# Changing a minibinder for ribosomal protein uS11c

The target is small ribosomal subunit protein uS11c from Gnetum parvifolium.

Target sequence: MALTKPKKIPRYRRNKPEIRKVDKGIIHIRASFNNTIITVTNVLGCVISWSSAGACGFKGPKKGSAFAAQKATENVIRMVVINRATVLITGCGKGRDAALRVIHQNYIPIHAVLDVTPTPHNGCRPPVKRRI

Starting binder: PYYEASNALENIEGIEQKDVENFIKKVNDIRMEMMKTDDEKELKRLRRKMSRVVEEFIKLMIEKGVDVKKYFRPVPQ

The predicted pose of the binder on its target:
Amino acid sequence: MALTKPKKIPRYRRNKPEIRKVDKGIIHIRASFNNTIITVTNVLGCVISWSSAGACGFKGPKKGSAFAAQKATENVIRMVVINRATVLITGCGKGRDAALRVIHQNYIPIHAVLDVTPTPHNGCRPPVKRRI
Amino acid sequence: PYYEASNALENIEGIEQKDVENFIKKVNDIRMEMMKTDDEKELKRLRRKMSRVVEEFIKLMIEKGVDVKKYFRPVPQ
């Protein structure tokens, strides 16, 4: 049996179910093919809560699965109460729609859903050619 | 069918903002109760409580002549 050290590292979030209240929040969904990461920030960008498929115990290719994204999203939103959320999505993995569905199922008030994937023409979003 | 919010619940024509804020408060209070427990029986009870709160708000929207499908959609499964 391997000898392990007790936990000594203070957690920037305490890894405890301590509920945070945010009037306006931003939910960042980063859905790659191999992982899903969910982060909630305030409007200034300060991280309030986060989780990922790996943090939920999923391994290998299962980290990109819809089920892993569902669990990651549930873990994040159960630690935060939001009166108004903007959802920013990066990536085209299967976790994208699964995370959004969890947010809707928990009746989190969504102001907007924005796809901010950095690849302007190869992702889920066509290039923007509009002018005034 | 199970319902989920489809878009912004702000400034719903025909619904006073106080009623929207009260709905959000009730939802958030139930979510806080769900965060305090890992007991599946309690979570099931709280999900039923949530469904009633949502149904009450939908009934209010119908009473006020609001197009509910614009703000809530049934979950297909």

All structures and outcomes here are computer predictions, not laboratory measurements.

## Glu4Asp + Ala5Gln + Arg31Phe

Binder Glu4 and Ala5 sit in the first strand and Arg31 in the first helix. The starting design has no reliable placement on the target, so their contacts are unknown. The mutant underperforms in silico and is also unplaced, leaving no structural explanation.

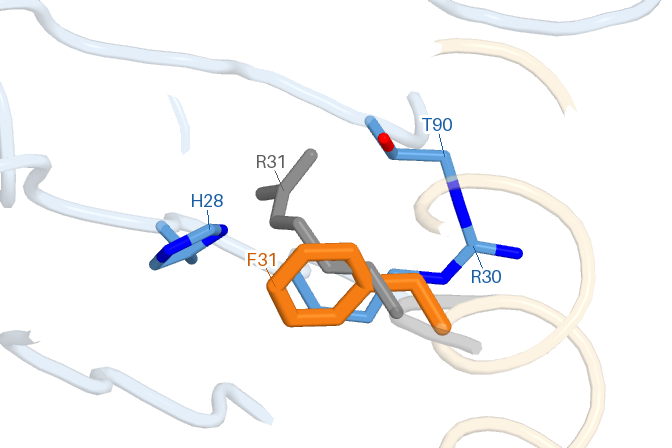
Arg31Phe near target His28, Arg30 and Thr90, with the old binder overlaid on the new pose (old side chain gray, new orange, target residues blue). Here and below, any dashes link polar atoms that lie close in one sampled model; the description keeps to bonds found in a majority of the models.

## Glu4Ile + Ile24Gly

This mutant makes binder position 4 hydrophobic and strips the side chain from Ile24 in the first helix, both without known partners. It is predicted to bind worse. No clear pose emerges, though glycine may weaken the helix.

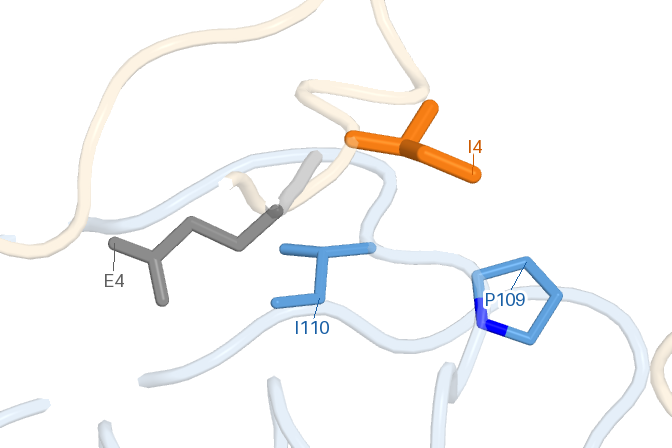
Glu4Ile near target Pro109 and Ile110, with the old binder overlaid on the new pose.

## Met32Arg

Binder Met32, a first-helix residue with unknown contacts, becomes positively charged. The predicted effect is negative, and the docking remains too uncertain to say why.

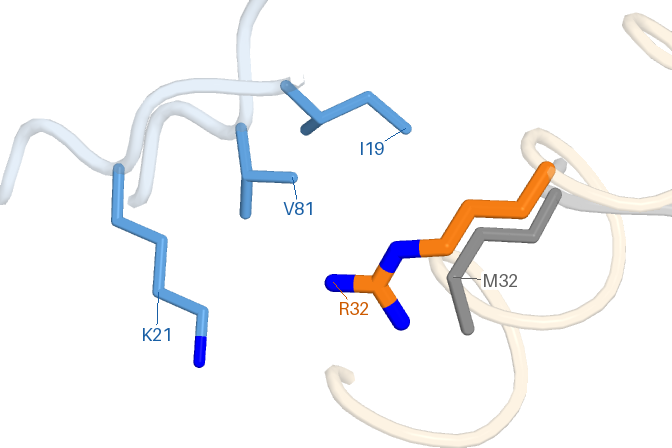
Met32Arg near target Ile19, Lys21 and Val81, with the old binder overlaid on the new pose.

## Tyr3Trp + Ala8Leu + Arg31Tyr

Binder Tyr3 in the first strand and Ala8 in the following loop grow larger, while Arg31 turns aromatic. None has an established partner. Together the changes are expected to hurt, and the binder still does not settle on a site.

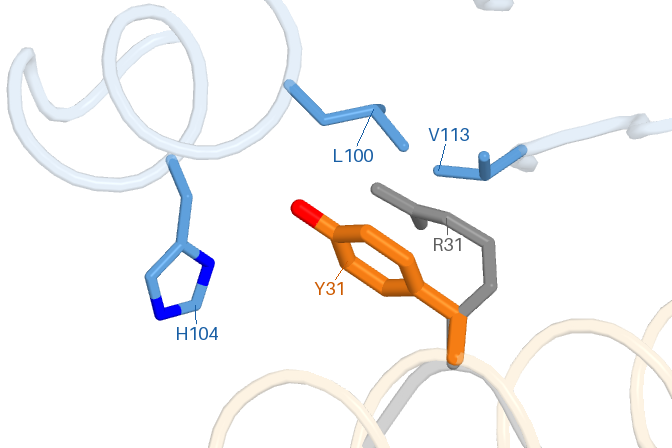
Arg31Tyr near target Leu100, His104 and Val113, with the old binder overlaid on the new pose.

## Ile24Gln + Asn28Leu

In the binder's first helix, where contacts are still undefined, position 24 becomes polar and position 28 hydrophobic. The mutant underperforms in silico, with no trustworthy pose to explain it.

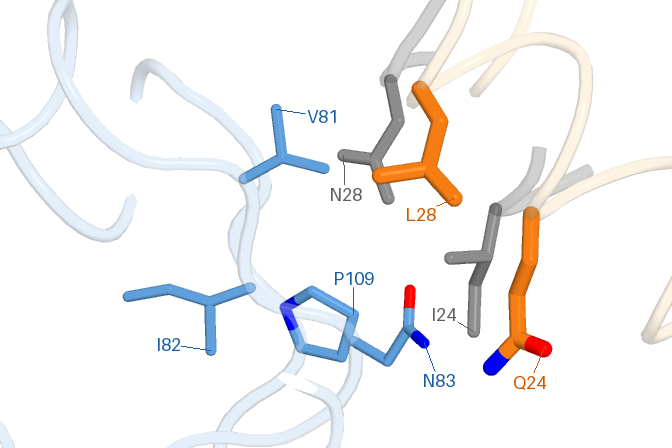
Ile24Gln and Asn28Leu with target Val81, Ile82, Asn83 and Pro109.

## Arg73His

Binder Arg73, in the second strand and without known contacts, becomes a shorter, mostly neutral histidine. Predicted binding is about the same. Placement stays uncertain, and the starting design remains the running best.

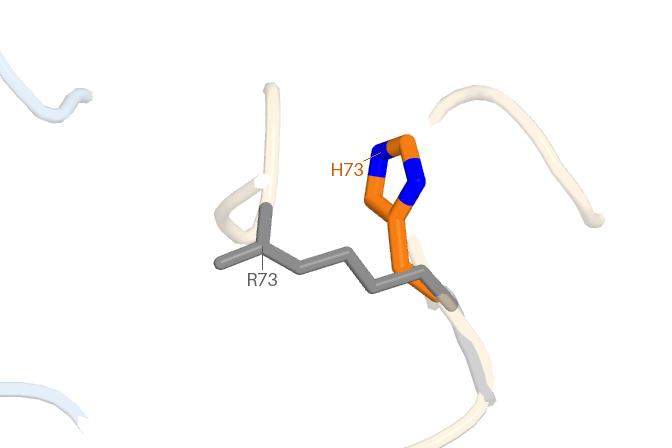
Arg73His, with the old binder overlaid on the new pose and no target residue close enough to draw.

## Ala8Ser + Glu16Pro

Two binder loop residues without assigned partners change: Ala8 gains a hydroxyl, and Glu16 becomes a rigid proline. The mutant is predicted to bind far better and becomes the running best.

The binder now has a well-defined pose, with Ser8 hydrogen bonding to the backbone of target Ile110. Pro16 makes no lasting target contact. Serine may anchor its loop while proline stiffens the chain, but neither change is tested alone, so the credit cannot be divided.

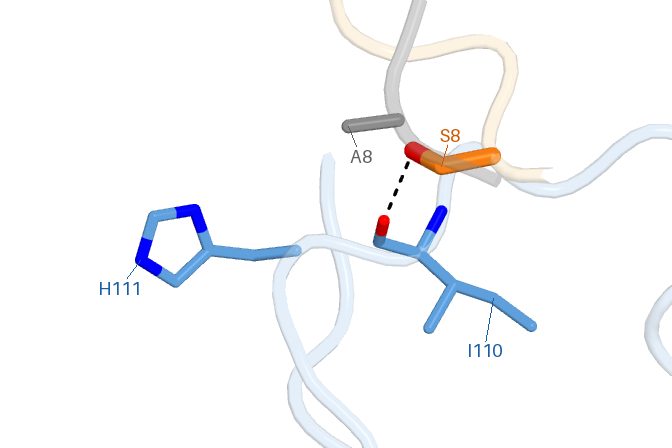
Ala8Ser with target Ile110 and His111.

## Ala5Leu + Val27Glu

In the running best, binder Ala5 rests against target His104, and Val27 in the first helix against target Tyr107. Replacing them is expected to hurt badly. The defined pose disappears, perhaps because leucine crowds a tight spot or glutamate buries a charge against the aromatic ring.

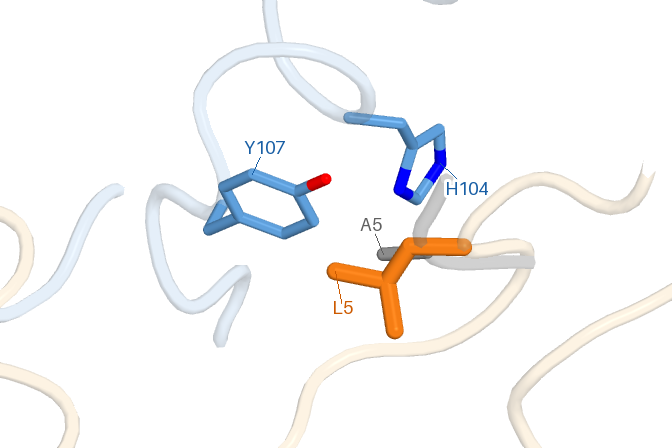
Ala5Leu overlaid on the earlier design's pose, with target His104 and Tyr107.

## Pro1Leu + Ser8Phe + Ile24Val

Binder Pro1 touches target Tyr107, Ser8 bonds to the target's Ile110 backbone, and Ile24 meets target Pro109. The predicted effect of changing all three is strongly negative.

Leu1 loses its contact, while Val24 still meets target Pro109. Phe8 lies against target Ile110 and Val113, and binder Asn28 gains a hydrogen bond to the backbone of target Ile82. These gains may not repay the lost serine bond, although the other changes could also contribute.

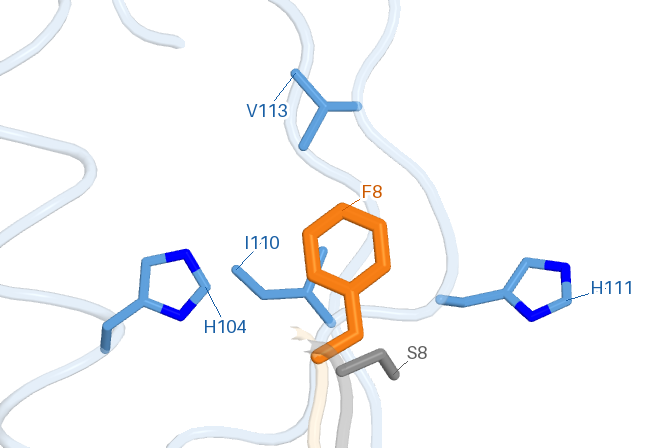
Ser8Phe with target His104, Ile110, His111 and Val113.

## Tyr3Met + Glu4Val + Met35Gln

The backbone of binder Tyr3 hydrogen bonds to target Tyr107. Glu4 forms a salt bridge with target Arg101 and a hydrogen bond with target Gln105, while Met35 in the first helix nestles against target Ile19 and Arg78.

The mutant heavily underperforms in silico and cannot be placed reliably. Valine cannot make glutamate's polar bonds, and glutamine is less hydrophobic than methionine, so either could be responsible.

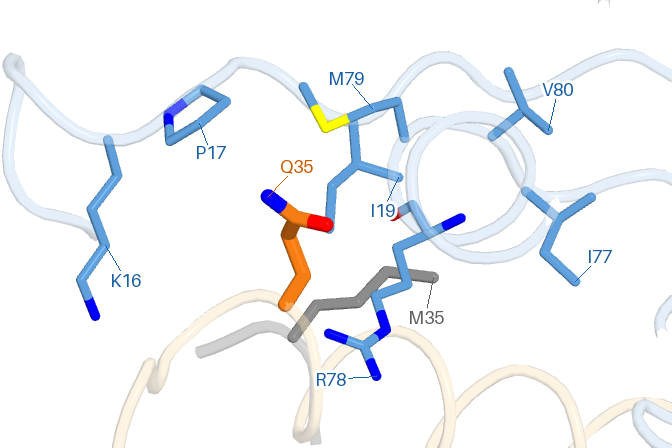
Met35Gln with surrounding target residues, including Lys16, Ile19 and Arg78.

## Asn28Val

Binder Asn28 lies against target Val81, and here it alone changes. The mutant is predicted to bind far worse, and its pose becomes uncertain. A hydrophobic neighbor does not always call for a hydrophobic partner: the site may need asparagine's polar amide, which would also fit the earlier Asn28Leu mutant.

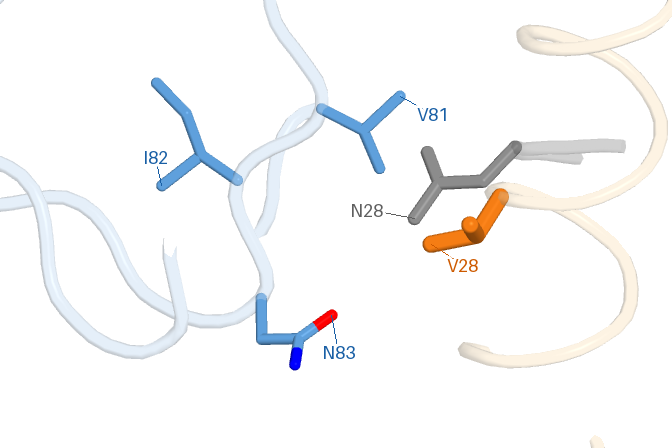
Asn28Val with target Val81, Ile82 and Asn83.

## Tyr2His + Ser8Pro

Binder Tyr2, near the chain's start, has no persistent partner, while Ser8 bonds to the backbone of target Ile110. These changes are expected to hurt greatly.

The binder shifts, with His2 making a backbone-to-backbone hydrogen bond to target Asp115 and Pro8 touching target His111. Binder Tyr3 loses its bond to target Tyr107, and Glu4 its bonds to target Arg101 and Gln105. Like phenylalanine, proline lacks the hydroxyl that may anchor this loop.

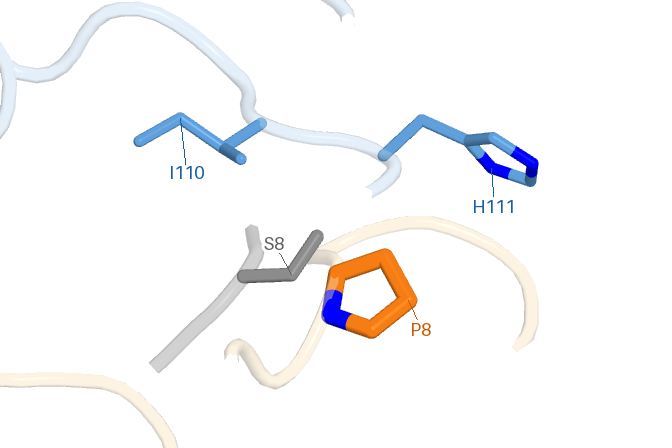
Ser8Pro with target Ile110 and His111.

## Met32Ile

Binder Met32 touches target Lys21 and Val81. The isoleucine mutant outperforms the running best in silico and takes its place.

Ile32 contacts only target Val81. A compact hydrophobic side chain may fit there with less flexibility to give up. The nearby target lysine might also explain why arginine fares poorly at this position.

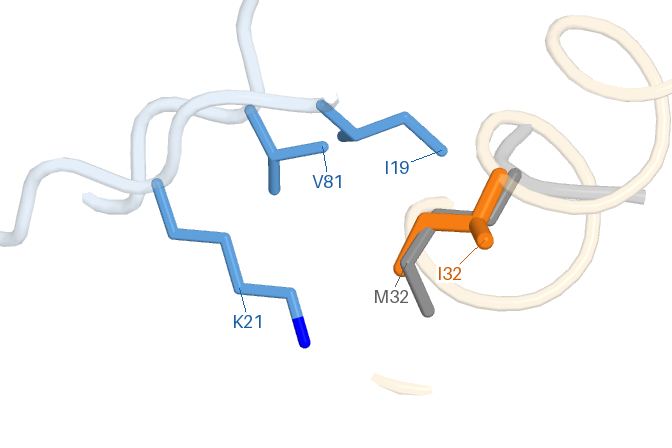
Met32Ile with target Ile19, Lys21 and Val81.

## Tyr2His + Glu10Asp

Binder Tyr2 has no regular contact, but loop residue Glu10 lies against target Arg84 and His111, forming a salt bridge and a hydrogen bond respectively. The predicted effect is strongly negative.

Asp10 keeps both bonds but no longer nestles against target Arg84, and binder Leu9 loses touch with target Tyr107. The shorter acid may pull the loop out of position. His2 finds no partner, though it cannot be ruled out as a cause.

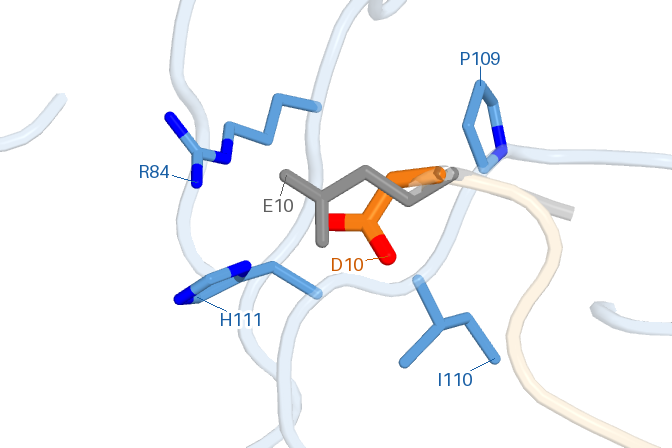
Glu10Asp with target Arg84, Pro109, Ile110 and His111.

## Asn11Tyr + Ile30Val + Glu56Asp

These binder positions lie in a loop, the first helix and the second helix respectively, and none consistently touches the target. The mutant is predicted to bind better, and all three changes join the running best.

The new residues make no lasting contacts either, and binder Glu4 even loses its salt bridge to target Arg101. The contacts do not explain the gain.

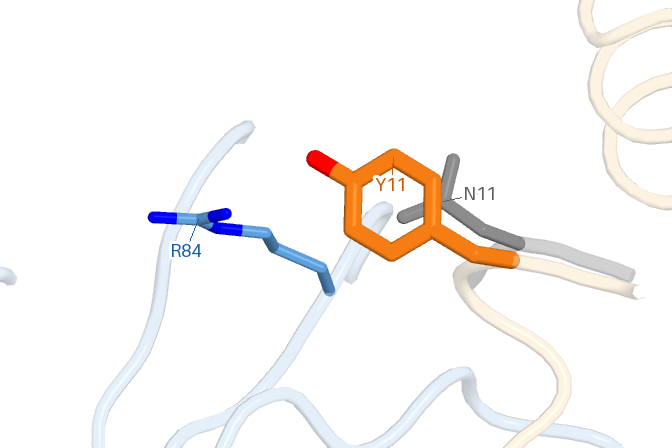
Asn11Tyr with target Arg84.

## Tyr2Val + Glu4Gln + Asp38Gln

Binder Tyr2 remains unengaged, Glu4 hydrogen bonds to target Gln105, and Asp38, in the loop after the first helix, forms a salt bridge with target Lys16. This mutant underperforms by a wide margin in silico.

Gln4 touches target Gln105 without the hydrogen bond, while Val2 and Gln38 have no stable partners. Removing two acids probably weakens attraction to this positively charged target.

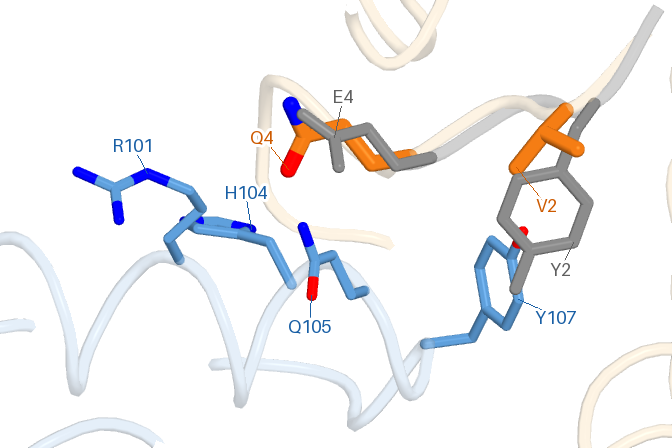
Glu4Gln and Tyr2Val with target Arg101, His104, Gln105 and Tyr107.

## Glu10Lys + Lys36Asp

Two binder charges reverse: Glu10, which bonds to target Arg84 and His111, and Lys36 in the first helix, which leans on target Ile19. Predicted binding is far worse, and no dependable pose remains. Lys10 would likely repel target Arg84, while Asp36 lacks the long carbon chain that suits an isoleucine neighbor.

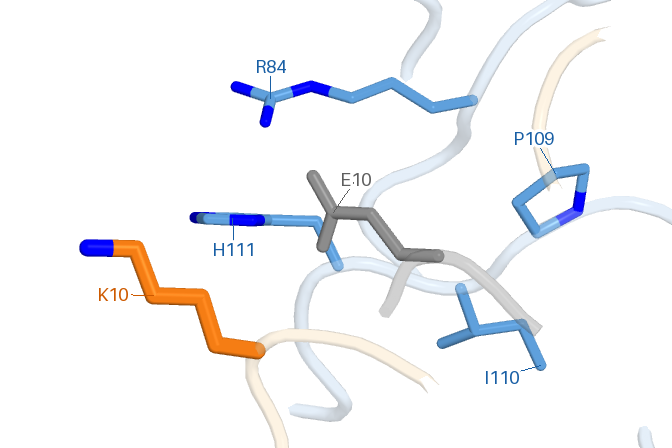
Glu10Lys overlaid on the earlier design's pose, with target Arg84, Pro109, Ile110 and His111.

## Asn28Tyr + Asp38Glu

Binder Asn28 now hydrogen bonds to target Asn83 as well as touching target Val81, and Asp38 pairs with target Lys16. Enlarging both is expected to hurt severely. The docking becomes uncertain, as with Asn28Val, again suggesting a need for the small amide, although Glu38 may share the blame.

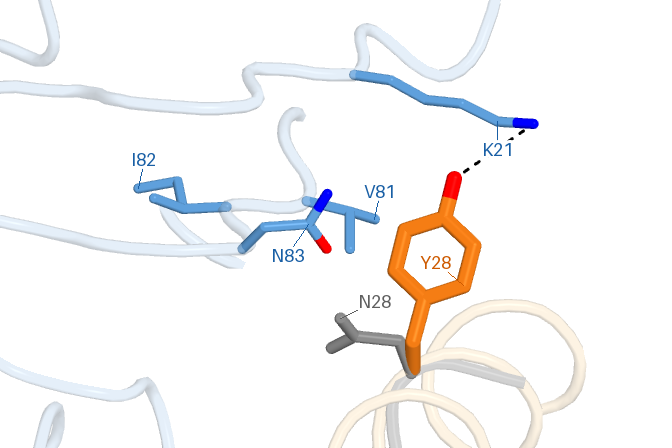
Asn28Tyr with target Lys21, Val81, Ile82 and Asn83.

## Leu9Phe + Asp38Glu + Arg73Lys

Binder loop residue Leu9 touches target Tyr107, Asp38 pairs with target Lys16, and Arg73 sits near the like charge of target Arg101. The mutant underperforms in silico.

Phe9 spreads across target Tyr107, Ile108 and Pro109, and Lys73 has no lasting contact. Binder Glu4 regains its salt bridge to target Arg101, and Arg31 reaches target Ile108. Glu38, however, loses the bridge to target Lys16, which may outweigh those additions.

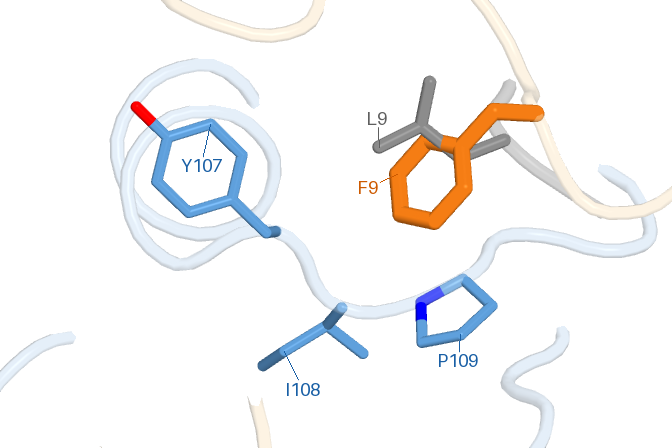
Leu9Phe with target Tyr107, Ile108 and Pro109.

## The final design

The overall best carries Ala8Ser + Asn11Tyr + Glu16Pro + Ile30Val + Met32Ile + Glu56Asp. It has a confidently modelled interface and is predicted to bind far better than the start.

Final binder: PYYEASNSLEYIEGIPQKDVENFIKKVNDVRIEMMKTDDEKELKRLRRKMSRVVEDFIKLMIEKGVDVKKYFRPVPQ

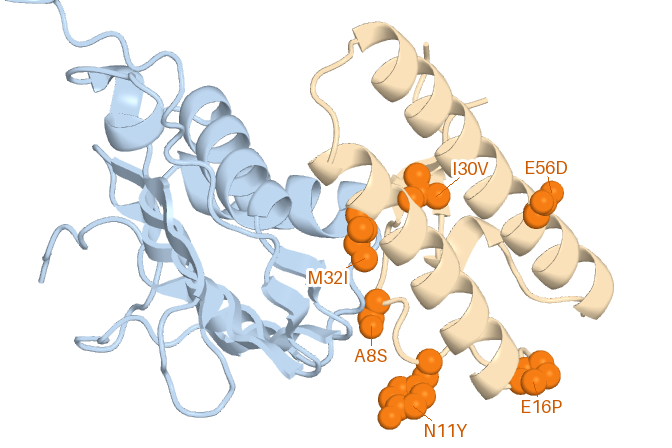
The final complex, with the target pale blue, the binder pale orange and side chains that differ from the start as orange spheres.

## What this target wants from a binder

The predictions favor polar side chains of the right length: binder Ser8 for the backbone of target Ile110, and Asn28 for target Val81 and Asn83. They also favor acids, with binder Glu4 at target Gln105, Glu10 at target Arg84 and His111, and Asp38 at target Lys16.

Nonpolar contacts fill out the modelled interface. Binder Leu9, Val27, Met50, Val54 and Phe72 surround target Tyr107, which also bonds to the backbone of binder Tyr3. A small Ala5 meets target His104, and Ile24 meets target Pro109. Further along the helix, Ile32 and Met35 cover target Val81, Met35 and Lys36 reach target Ile19, and Arg31 hydrogen bonds to the backbone of target Ile77 and Val80.

Single changes support Asn28 and Ile32 most directly, while the other preferences rest on combined changes or the modelled pose. With that caution, the predictions argue against bulk at binder positions 5 and 8, proline at 8, charge at 27, arginine at 32, and replacing Asn28. They also favor leaving the interface acids alone, since even swaps between aspartate and glutamate appear only in underperforming mutants at those positions.